The target was a helix-turn-helix protein from Pseudomonadota.

Target sequence: MSNNLQVIFSKRFKEARKAKGFTQEKLGIAIGLDEFVASTRINRYEKGIHQPDFQTLSNIAKVLDIPVAFLFADDELSKKILS

Starting minibinder: SSEEISEFYAELFRKLFRDFLRALRRSRTDDEISRFSGDDGAAEAVEDLARLALFYFLILLMLLRESLEFLRRQ

Predicted starting complex, target first:
């Protein structure tokens, strides 16, 4: 059974990062990751290999200036809030 | 509109809560299988499903907090 929540997060996270103009390295540094592992850690989140912990997820939402809810909305729900 | 945002949170919460309950049921079933078999592979599968259920639970708490903050600012 695949983890649909992880798939949704990975897709939305990459979309939001790109839409806000962050590289993986820049985003990782901005959310407080060590600069030597920043891009690798962000890449693993986008690939669905690792799940961010609660604090990291909160920092991601703050830096990207989006609600946490957006990162977990499937395509159907995203259409409802797009303006 | 604030009504659309409220409906969005309600629907997202319902979808995630349903998935949380599914994850809990699967974790309990896999634990029963591991207990019968005594297989370390089955124990690892149970741990992975438990981590998933915990992750769903934590996400639900974050969404609840966000929705309550949205409503409070209305």
């Amino acid at each position: 059974m695949s983890n649909n929540l992880q798939v949704i997060f990975s897709k939305r996270f990459k979309e939001a990062r790109k839409a806000k103009g962050f590289t993986q390295e820049k985003l990782g540094i901005a959310i407080g990751l060590d600069e030597f592992v920043a891009s690798t850690r962000i890449n693993r989140y986008e690939k669905g290999i690792h799940q961010p912990d609660f604090q990291t997820l909160s920092n991601i939402a703050k830096v990207l200036d989006i609600p946490v809810a957006f990162l977990f909305a499937d395509d159907e729900l995203s259409k409802k809030i797009l303006s | 509109s604030s009504e659309e945002i409220s409906e969005f949170y309600a629907e997202l919460f319902r979808k995630l809560f349903r998935d949380f309950l599914r994850a809990l049921r699967r974790s309990r079933t896999d634990d029963e299988i591991s207990r019968f078999s005594g297989d370390d592979g089955a124990a690892e599968a149970v741990e992975d499903l438990a981590r998933l259920a915990l992750f769903y639970f934590l996400i639900l708490l974050m969404l609840l907090r966000e929705s309550l903050e949205f409503l409070r600012r209305q």

All structures and binding outcomes described here were predicted by computation, and none was measured.

The first variant combined the binder edits Asp31Arg and Tyr56Asn, for a large predicted loss. Asp31, on helix 1, had made no consistent contact with the target, whereas Tyr56, on helix 2, had rested against target Leu5. The variant could not be placed reliably. Replacing an aromatic ring with a small polar amide beside a leucine was the likelier cause, although the edits were not separated. The starting design remained the parent, the best design so far and the basis for the next variant.

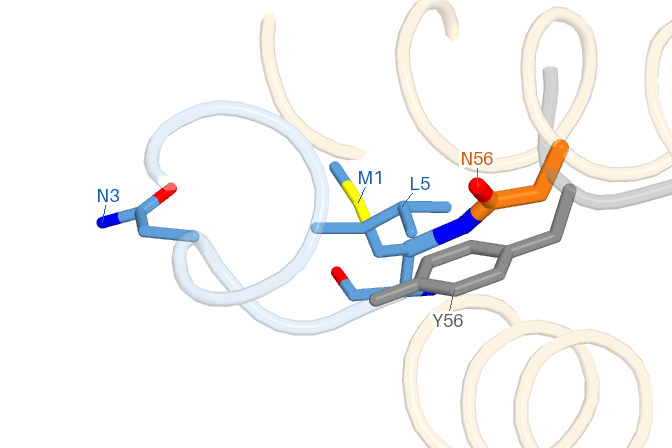
Tyr56Asn near target Met1, Asn3 and Leu5, with the old side chain in gray, the new one in orange and target residues in blue. Only one of the repeated predictions is pictured each time, with dashes for its possible hydrogen bonds; the text counts only contacts that most of the models share.

Leu52Asn gave a predicted gain and was carried forward. On helix 2, the leucine had only grazed target Asn3, and the asparagine just as lightly brushed target Ser2. An amide may have suited this polar end of the target better than a hydrocarbon did, but such faint contacts explained little.

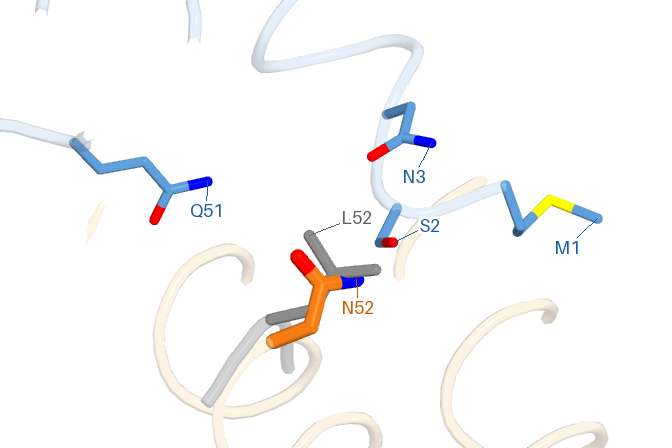
Leu52Asn beside target Met1, Ser2, Asn3 and Gln51.

Glu66Met was predicted to be severely damaging. In the parent, this helix 2 glutamate lay against target Pro67 and Val68 and hydrogen-bonded to the backbone of Val68 and Ala69. Backbone NH groups at the start of a helix lack their usual partners, which makes them a good site for a carboxylate. Methionine offered similar length without that chemistry, probably the reason no dependable binding mode emerged.

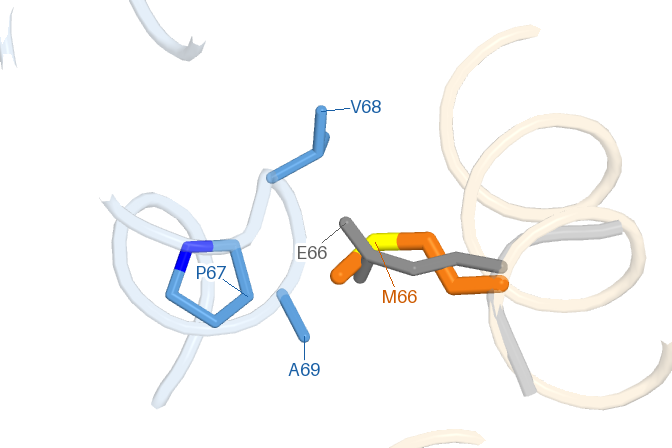
Glu66Met, superimposed on the parent's pose, with target Pro67, Val68 and Ala69.

Phe55Trp was predicted to be tolerated, leaving the design about level with the parent. From helix 2, the phenylalanine had touched target Leu5, Gln51 and Phe54. Tryptophan kept Leu5 and Gln51, exchanged Phe54 for target Gln6 and Phe72, and hydrogen-bonded to the backbone of target Pro52. There appeared to be room for a larger ring but no net benefit, and Phe55 stayed.

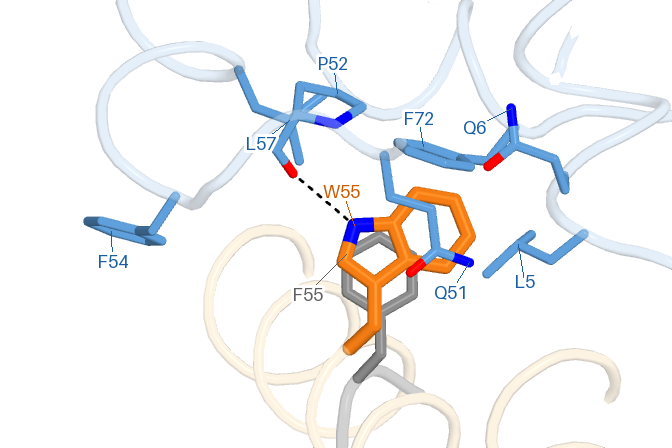
Phe55Trp among target Leu5, Gln6, Gln51, Pro52, Phe54 and Phe72.

With Leu63Lys came a large predicted loss. Leu63, on helix 2, had sat against the methyl group of target Ala69, and the lysine variant had no well-defined placement. Bringing a charge into this nonpolar contact presumably cost hydration that nothing repaid.

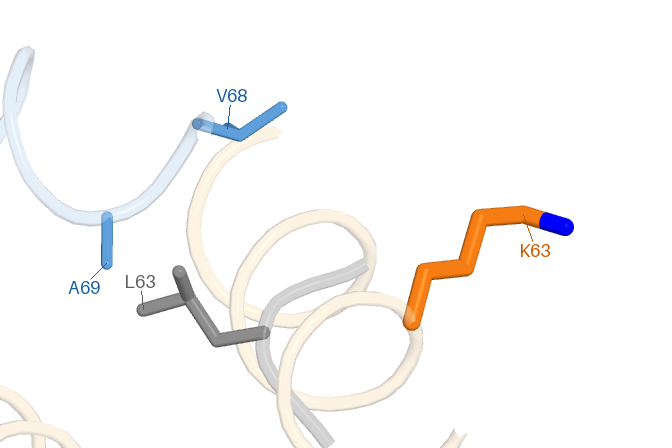
Leu63Lys, overlaid on the parent's pose, next to target Val68 and Ala69.

Together, Asp31Glu, Asn52Val and Tyr56Asp were predicted to be highly damaging. In the parent, Asp31 had no regular partner, Asn52 skimmed target Ser2 and Tyr56 covered target Leu5. The new complex was too uncertain to interpret. As in the first variant, a small polar residue had replaced Tyr56, which suggested a need for the ring without isolating it.

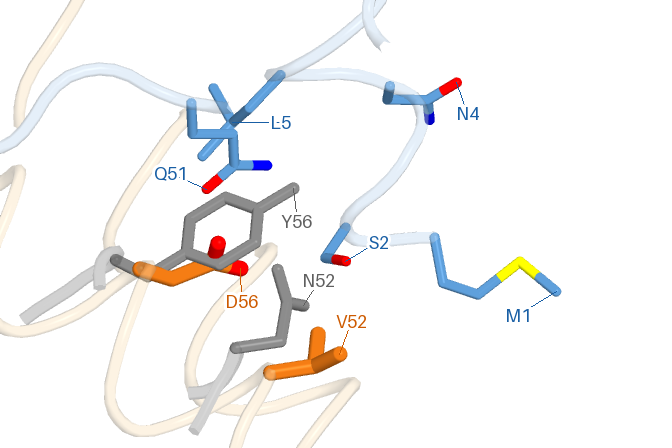
Tyr56Asp and Asn52Val with target Met1, Ser2, Asn4, Leu5 and Gln51.

Glu11Met, on helix 1, produced a large predicted loss. The glutamate had lain against target Leu77, close to the like charge of target Glu76 but salt-bridged to target Lys80. Methionine removed both the repulsion and the attraction, and the binder no longer docked convincingly. The salt bridge may have been worth more than the repulsion cost.

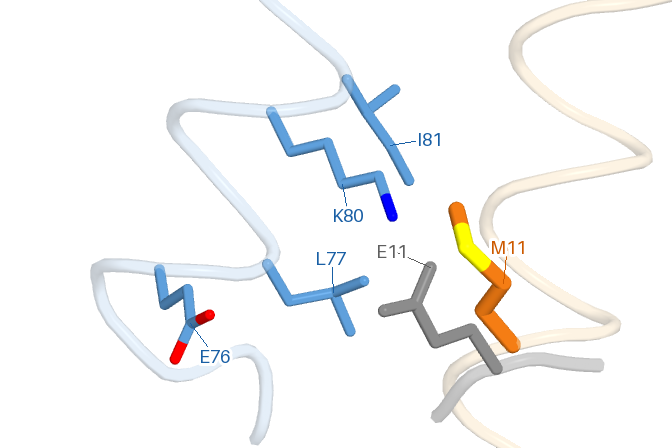
Glu11Met facing target Glu76, Leu77, Lys80 and Ile81.

The combination of Glu11Arg, Asp19Asn and Asn52Tyr was a predicted loss, though a less severe one. Arginine put a positive charge where the parent had paired with target Lys80, while Asp19 and Asn52 had made only glancing contact with target Asn4 and Ser2, respectively. Attraction to target Glu76 might have softened the loss, but with simultaneous edits and no trustworthy structure, that remained a guess.

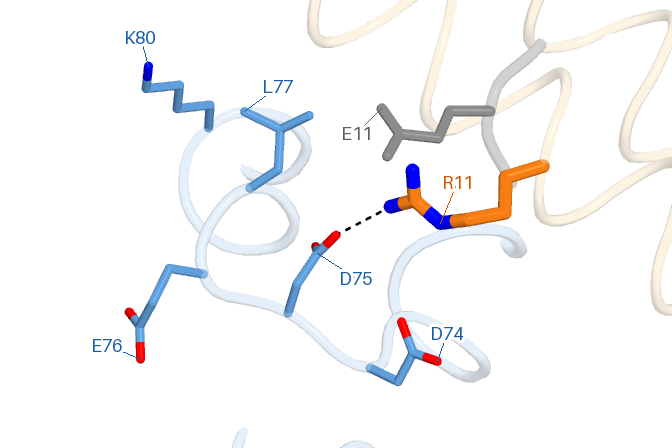
Glu11Arg near target Asp74, Glu76, Leu77 and Lys80.

A variant carrying Arg22Leu, Leu63Tyr and Glu66Asp was predicted to be very damaging. Its position on the target was unresolved. Arg22 had made no lasting contact, so suspicion fell on the helix 2 edits. Tyrosine may have been too bulky against target Ala69, and aspartate, a methylene shorter than glutamate, may have fallen short of the target backbone at Val68 and Ala69.

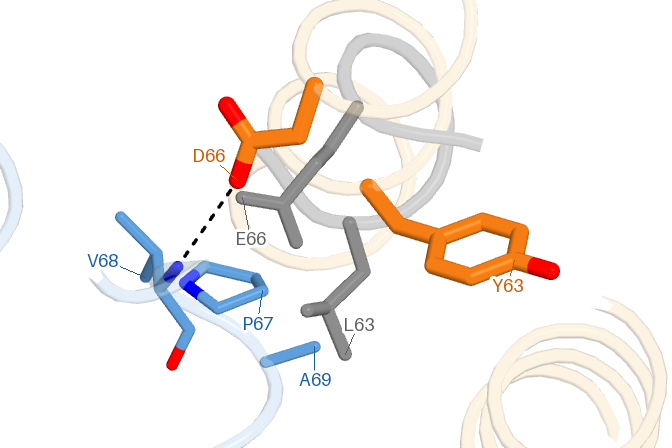
Glu66Asp and Leu63Tyr beside target Pro67, Val68 and Ala69.

Lys15Val led to a large predicted loss. Reaching from helix 1, the lysine had formed salt bridges with target Asp74 and Glu76 while leaning on target Leu77. The variant found no clear binding mode. Valine lacks both the reach and the charge, and its branched side chain is less suited to a helix, so any of these could have contributed.

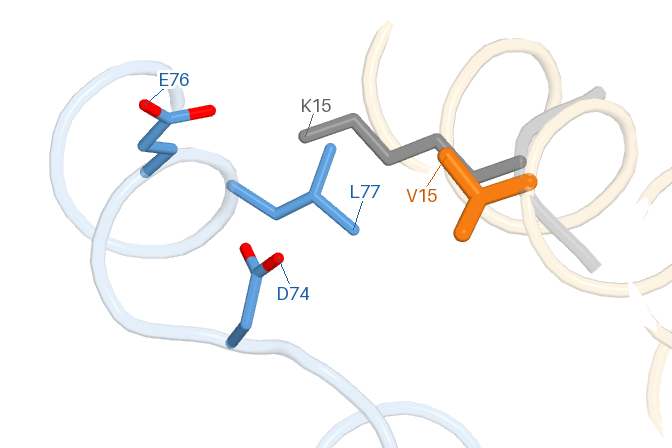
Lys15Val opposite target Asp74, Glu76 and Leu77.

Reversing the charge with Lys15Asp was also predicted to be strongly damaging. No reliable contacts could be read, but a carboxylate in the lysine's place would be expected to repel its former partners, target Asp74 and Glu76.

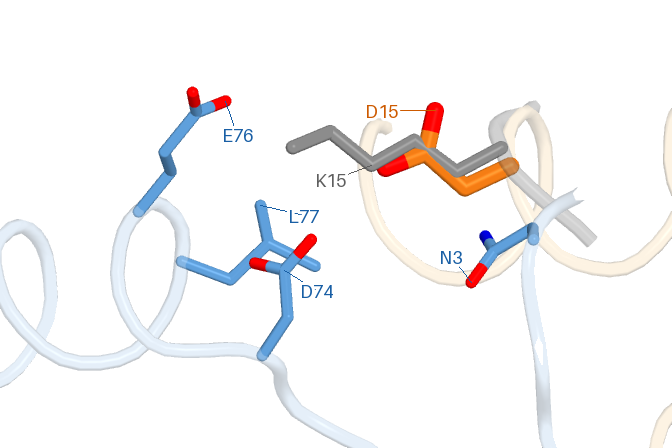
Lys15Asp with target Asn3, Asp74, Glu76 and Leu77.

Tyr56Lys, Ile59Leu and Glu66Lys, all on helix 2, added up to a large predicted loss. In the parent, Tyr56 met target Leu5, Ile59 met target Phe54 and Phe72, and Glu66 held the target backbone. The variant's arrangement was uncertain. Lysine cannot accept the hydrogen bonds that glutamate did, which might have been enough, so the conservative edit at position 59 could not be judged.

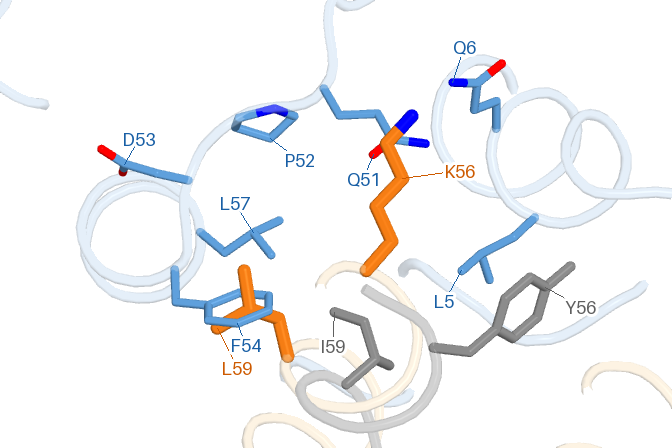
Ile59Leu and Tyr56Lys, superimposed on the parent's pose, with target Leu5, Gln6, Gln51, Phe54 and Leu57.

For Lys15Ile, the predicted loss was again large. Isoleucine offered more hydrocarbon than valine for target Leu77, yet gave no credible complex. Like valine and aspartate, it could not pair with the target's acidic residues, though all three also lacked lysine's long, flexible chain.

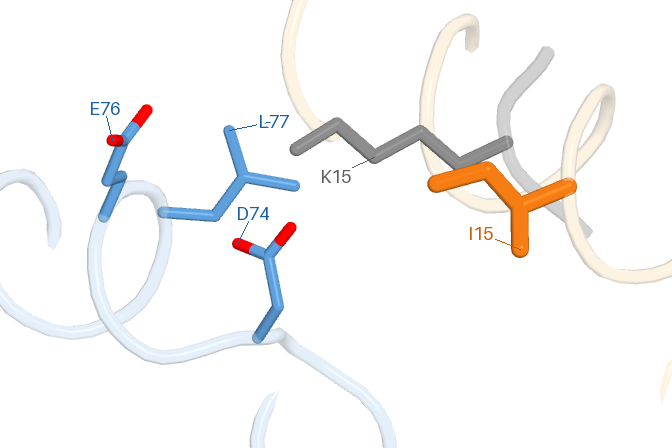
Lys15Ile alongside target Asp74, Glu76 and Leu77.

Phe8Tyr, Lys15His and Phe55Tyr were jointly predicted to be severely damaging. Phe8, on helix 1, had nestled among target Ala69, Ala73, Leu77 and Ile81, a nonpolar patch where a hydroxyl could be hard to satisfy. Phe55 had lain against target Leu5, Gln51 and Phe54. The variant did not settle clearly on the target, and since replacing Lys15 alone had already caused large predicted losses, neither tyrosine could be singled out.

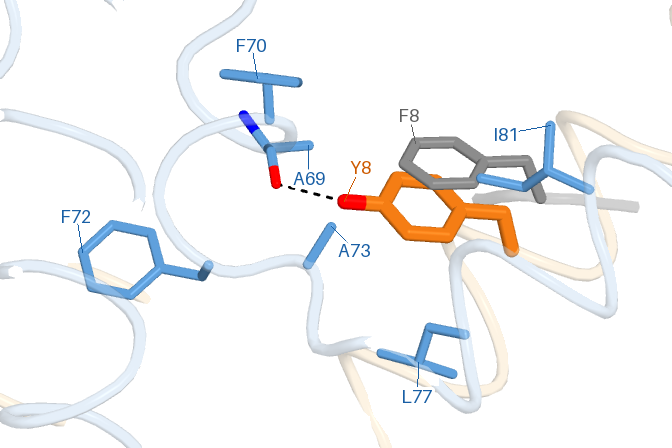
Phe8Tyr among target Ala69, Phe72, Ala73, Leu77 and Ile81.

Combining Phe8Leu, Ile59Met and Glu66Arg brought a large predicted loss. Leucine supplied less surface for the patch around target Leu77 and Ile81, and methionine changed the shape presented to target Phe54 and Phe72. The new contacts could not be established, but every replacement of binder Glu66 had accompanied a large loss, making its missing hydrogen bonds a plausible cause.

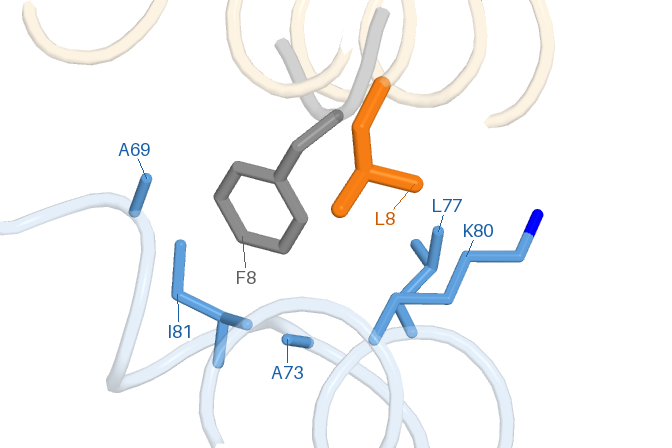
Phe8Leu, overlaid on the parent's pose, with target Ala69, Ala73, Leu77, Lys80 and Ile81.

The set Glu11Trp, Asn52Tyr and Leu63Ile was predicted to be highly damaging. It removed the charged partner of target Lys80, put a ring where the parent had brushed target Ser2, and moved the side-chain branch facing target Ala69. The binder's placement was doubtful. The result agreed with Glu11Met, although the other edits may have contributed.

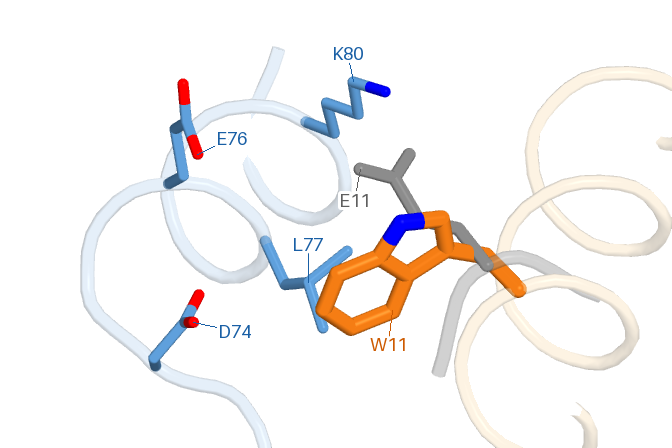
Glu11Trp near target Asp74, Glu76, Leu77 and Lys80.

Arg26Gln with Leu58Met gave a large predicted gain, and this variant became the parent. Arg26, on helix 1, had only skimmed target Met1 and Ser2, and the glutamine had no persistent contact. On helix 2, Leu58 had touched target Phe54, whereas methionine reached both Asp53 and Phe54. Binder Phe55 also gained target Pro52, binder Ile59 gained target Leu5 and binder Arg65 gained target Phe54, while binder Met62 lost target Val68. The flexible, unbranched methionine may have let helix 2 seat more snugly, but neither edit was tried alone.

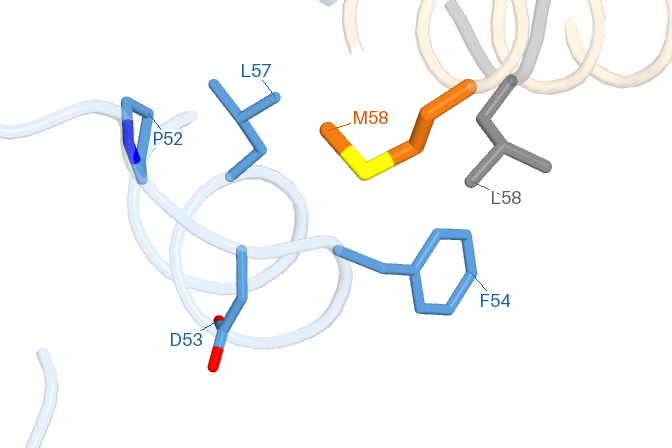
Leu58Met beside target Pro52, Asp53, Phe54 and Leu57.

Glu4Lys, Asp19Glu and Asp30Ala, all on helix 1, were predicted to be advantageous and were kept. Glu4 had had no stable partner, but the lysine hydrogen-bonded to target Ser83, including its backbone. Position 19 gave up a faint contact with target Asn4, and position 30 made no steady contact before or after. The new bonds to the end of the target chain were the most visible explanation, though the gain belonged to the edits as a group. Meanwhile, binder Leu63 lost a contact with target Val68, and binder Lys15 lost its salt bridges to target Asp74 and Glu76. Those bridges therefore may not have been the whole reason position 15 was so sensitive.

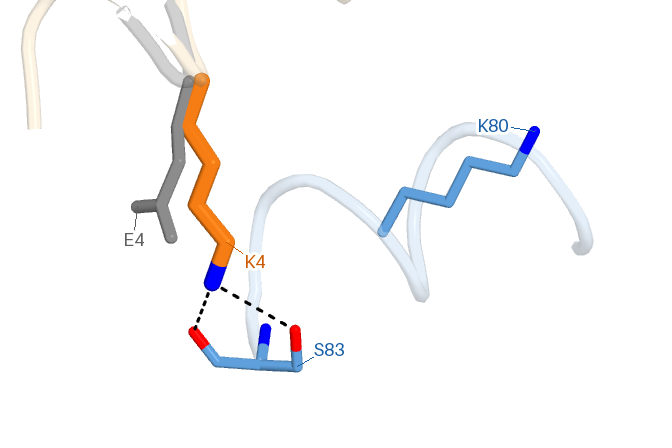
Glu4Lys with target Lys80 and Ser83.

That variant was the best overall, a large predicted gain over the start, with a confidently modelled interface. It carried Glu4Lys, Asp19Glu, Arg26Gln, Asp30Ala, Leu52Asn and Leu58Met. In this complex, binder Asn52 hydrogen-bonded to target Asn3, binder Gln26 touched target Met1, and binder Met62 again met target Val68.

Final minibinder: SSEKISEFYAELFRKLFREFLRALRQSRTADEISRFSGDDGAAEAVEDLARNALFYFMILLMLLRESLEFLRRQ

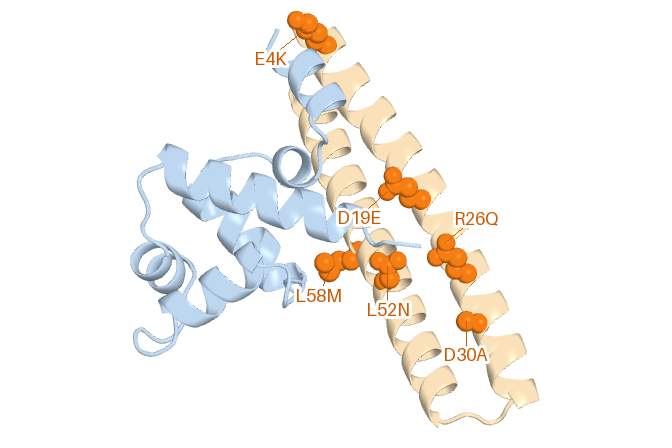
The whole final complex, with the target in pale blue, the binder in pale orange and side chains that differ from the start as orange spheres.

The predictions favored a binder that covered the target's nonpolar surface with two helices. On helix 1, Ile5, Phe8, Tyr9 and Leu12 supplied aliphatic and aromatic side chains to the patch formed by target Ala69, Ala73, Leu77 and Ile81. On helix 2, Phe55, Tyr56, Met58, Ile59 and Met62 covered the region around target Leu5, Phe54, Leu57 and Phe72, with Leu63 against target Ala69. Binder position 55 accepted either phenylalanine or tryptophan, and methionine at 58, together with glutamine at 26, accompanied the largest gain.

Around that core, the predictions favored specific polar residues on the binder: glutamate at 66 for the target backbone at Val68 and Ala69, glutamate at 11 for target Lys80, lysine at 15, asparagine at 52 and, less certainly, lysine at 4 for target Ser83. They disfavored replacing Glu11, Lys15 or Glu66, putting lysine at 63 and, on the evidence of combined edits only, trading Tyr56 for a small polar or charged residue.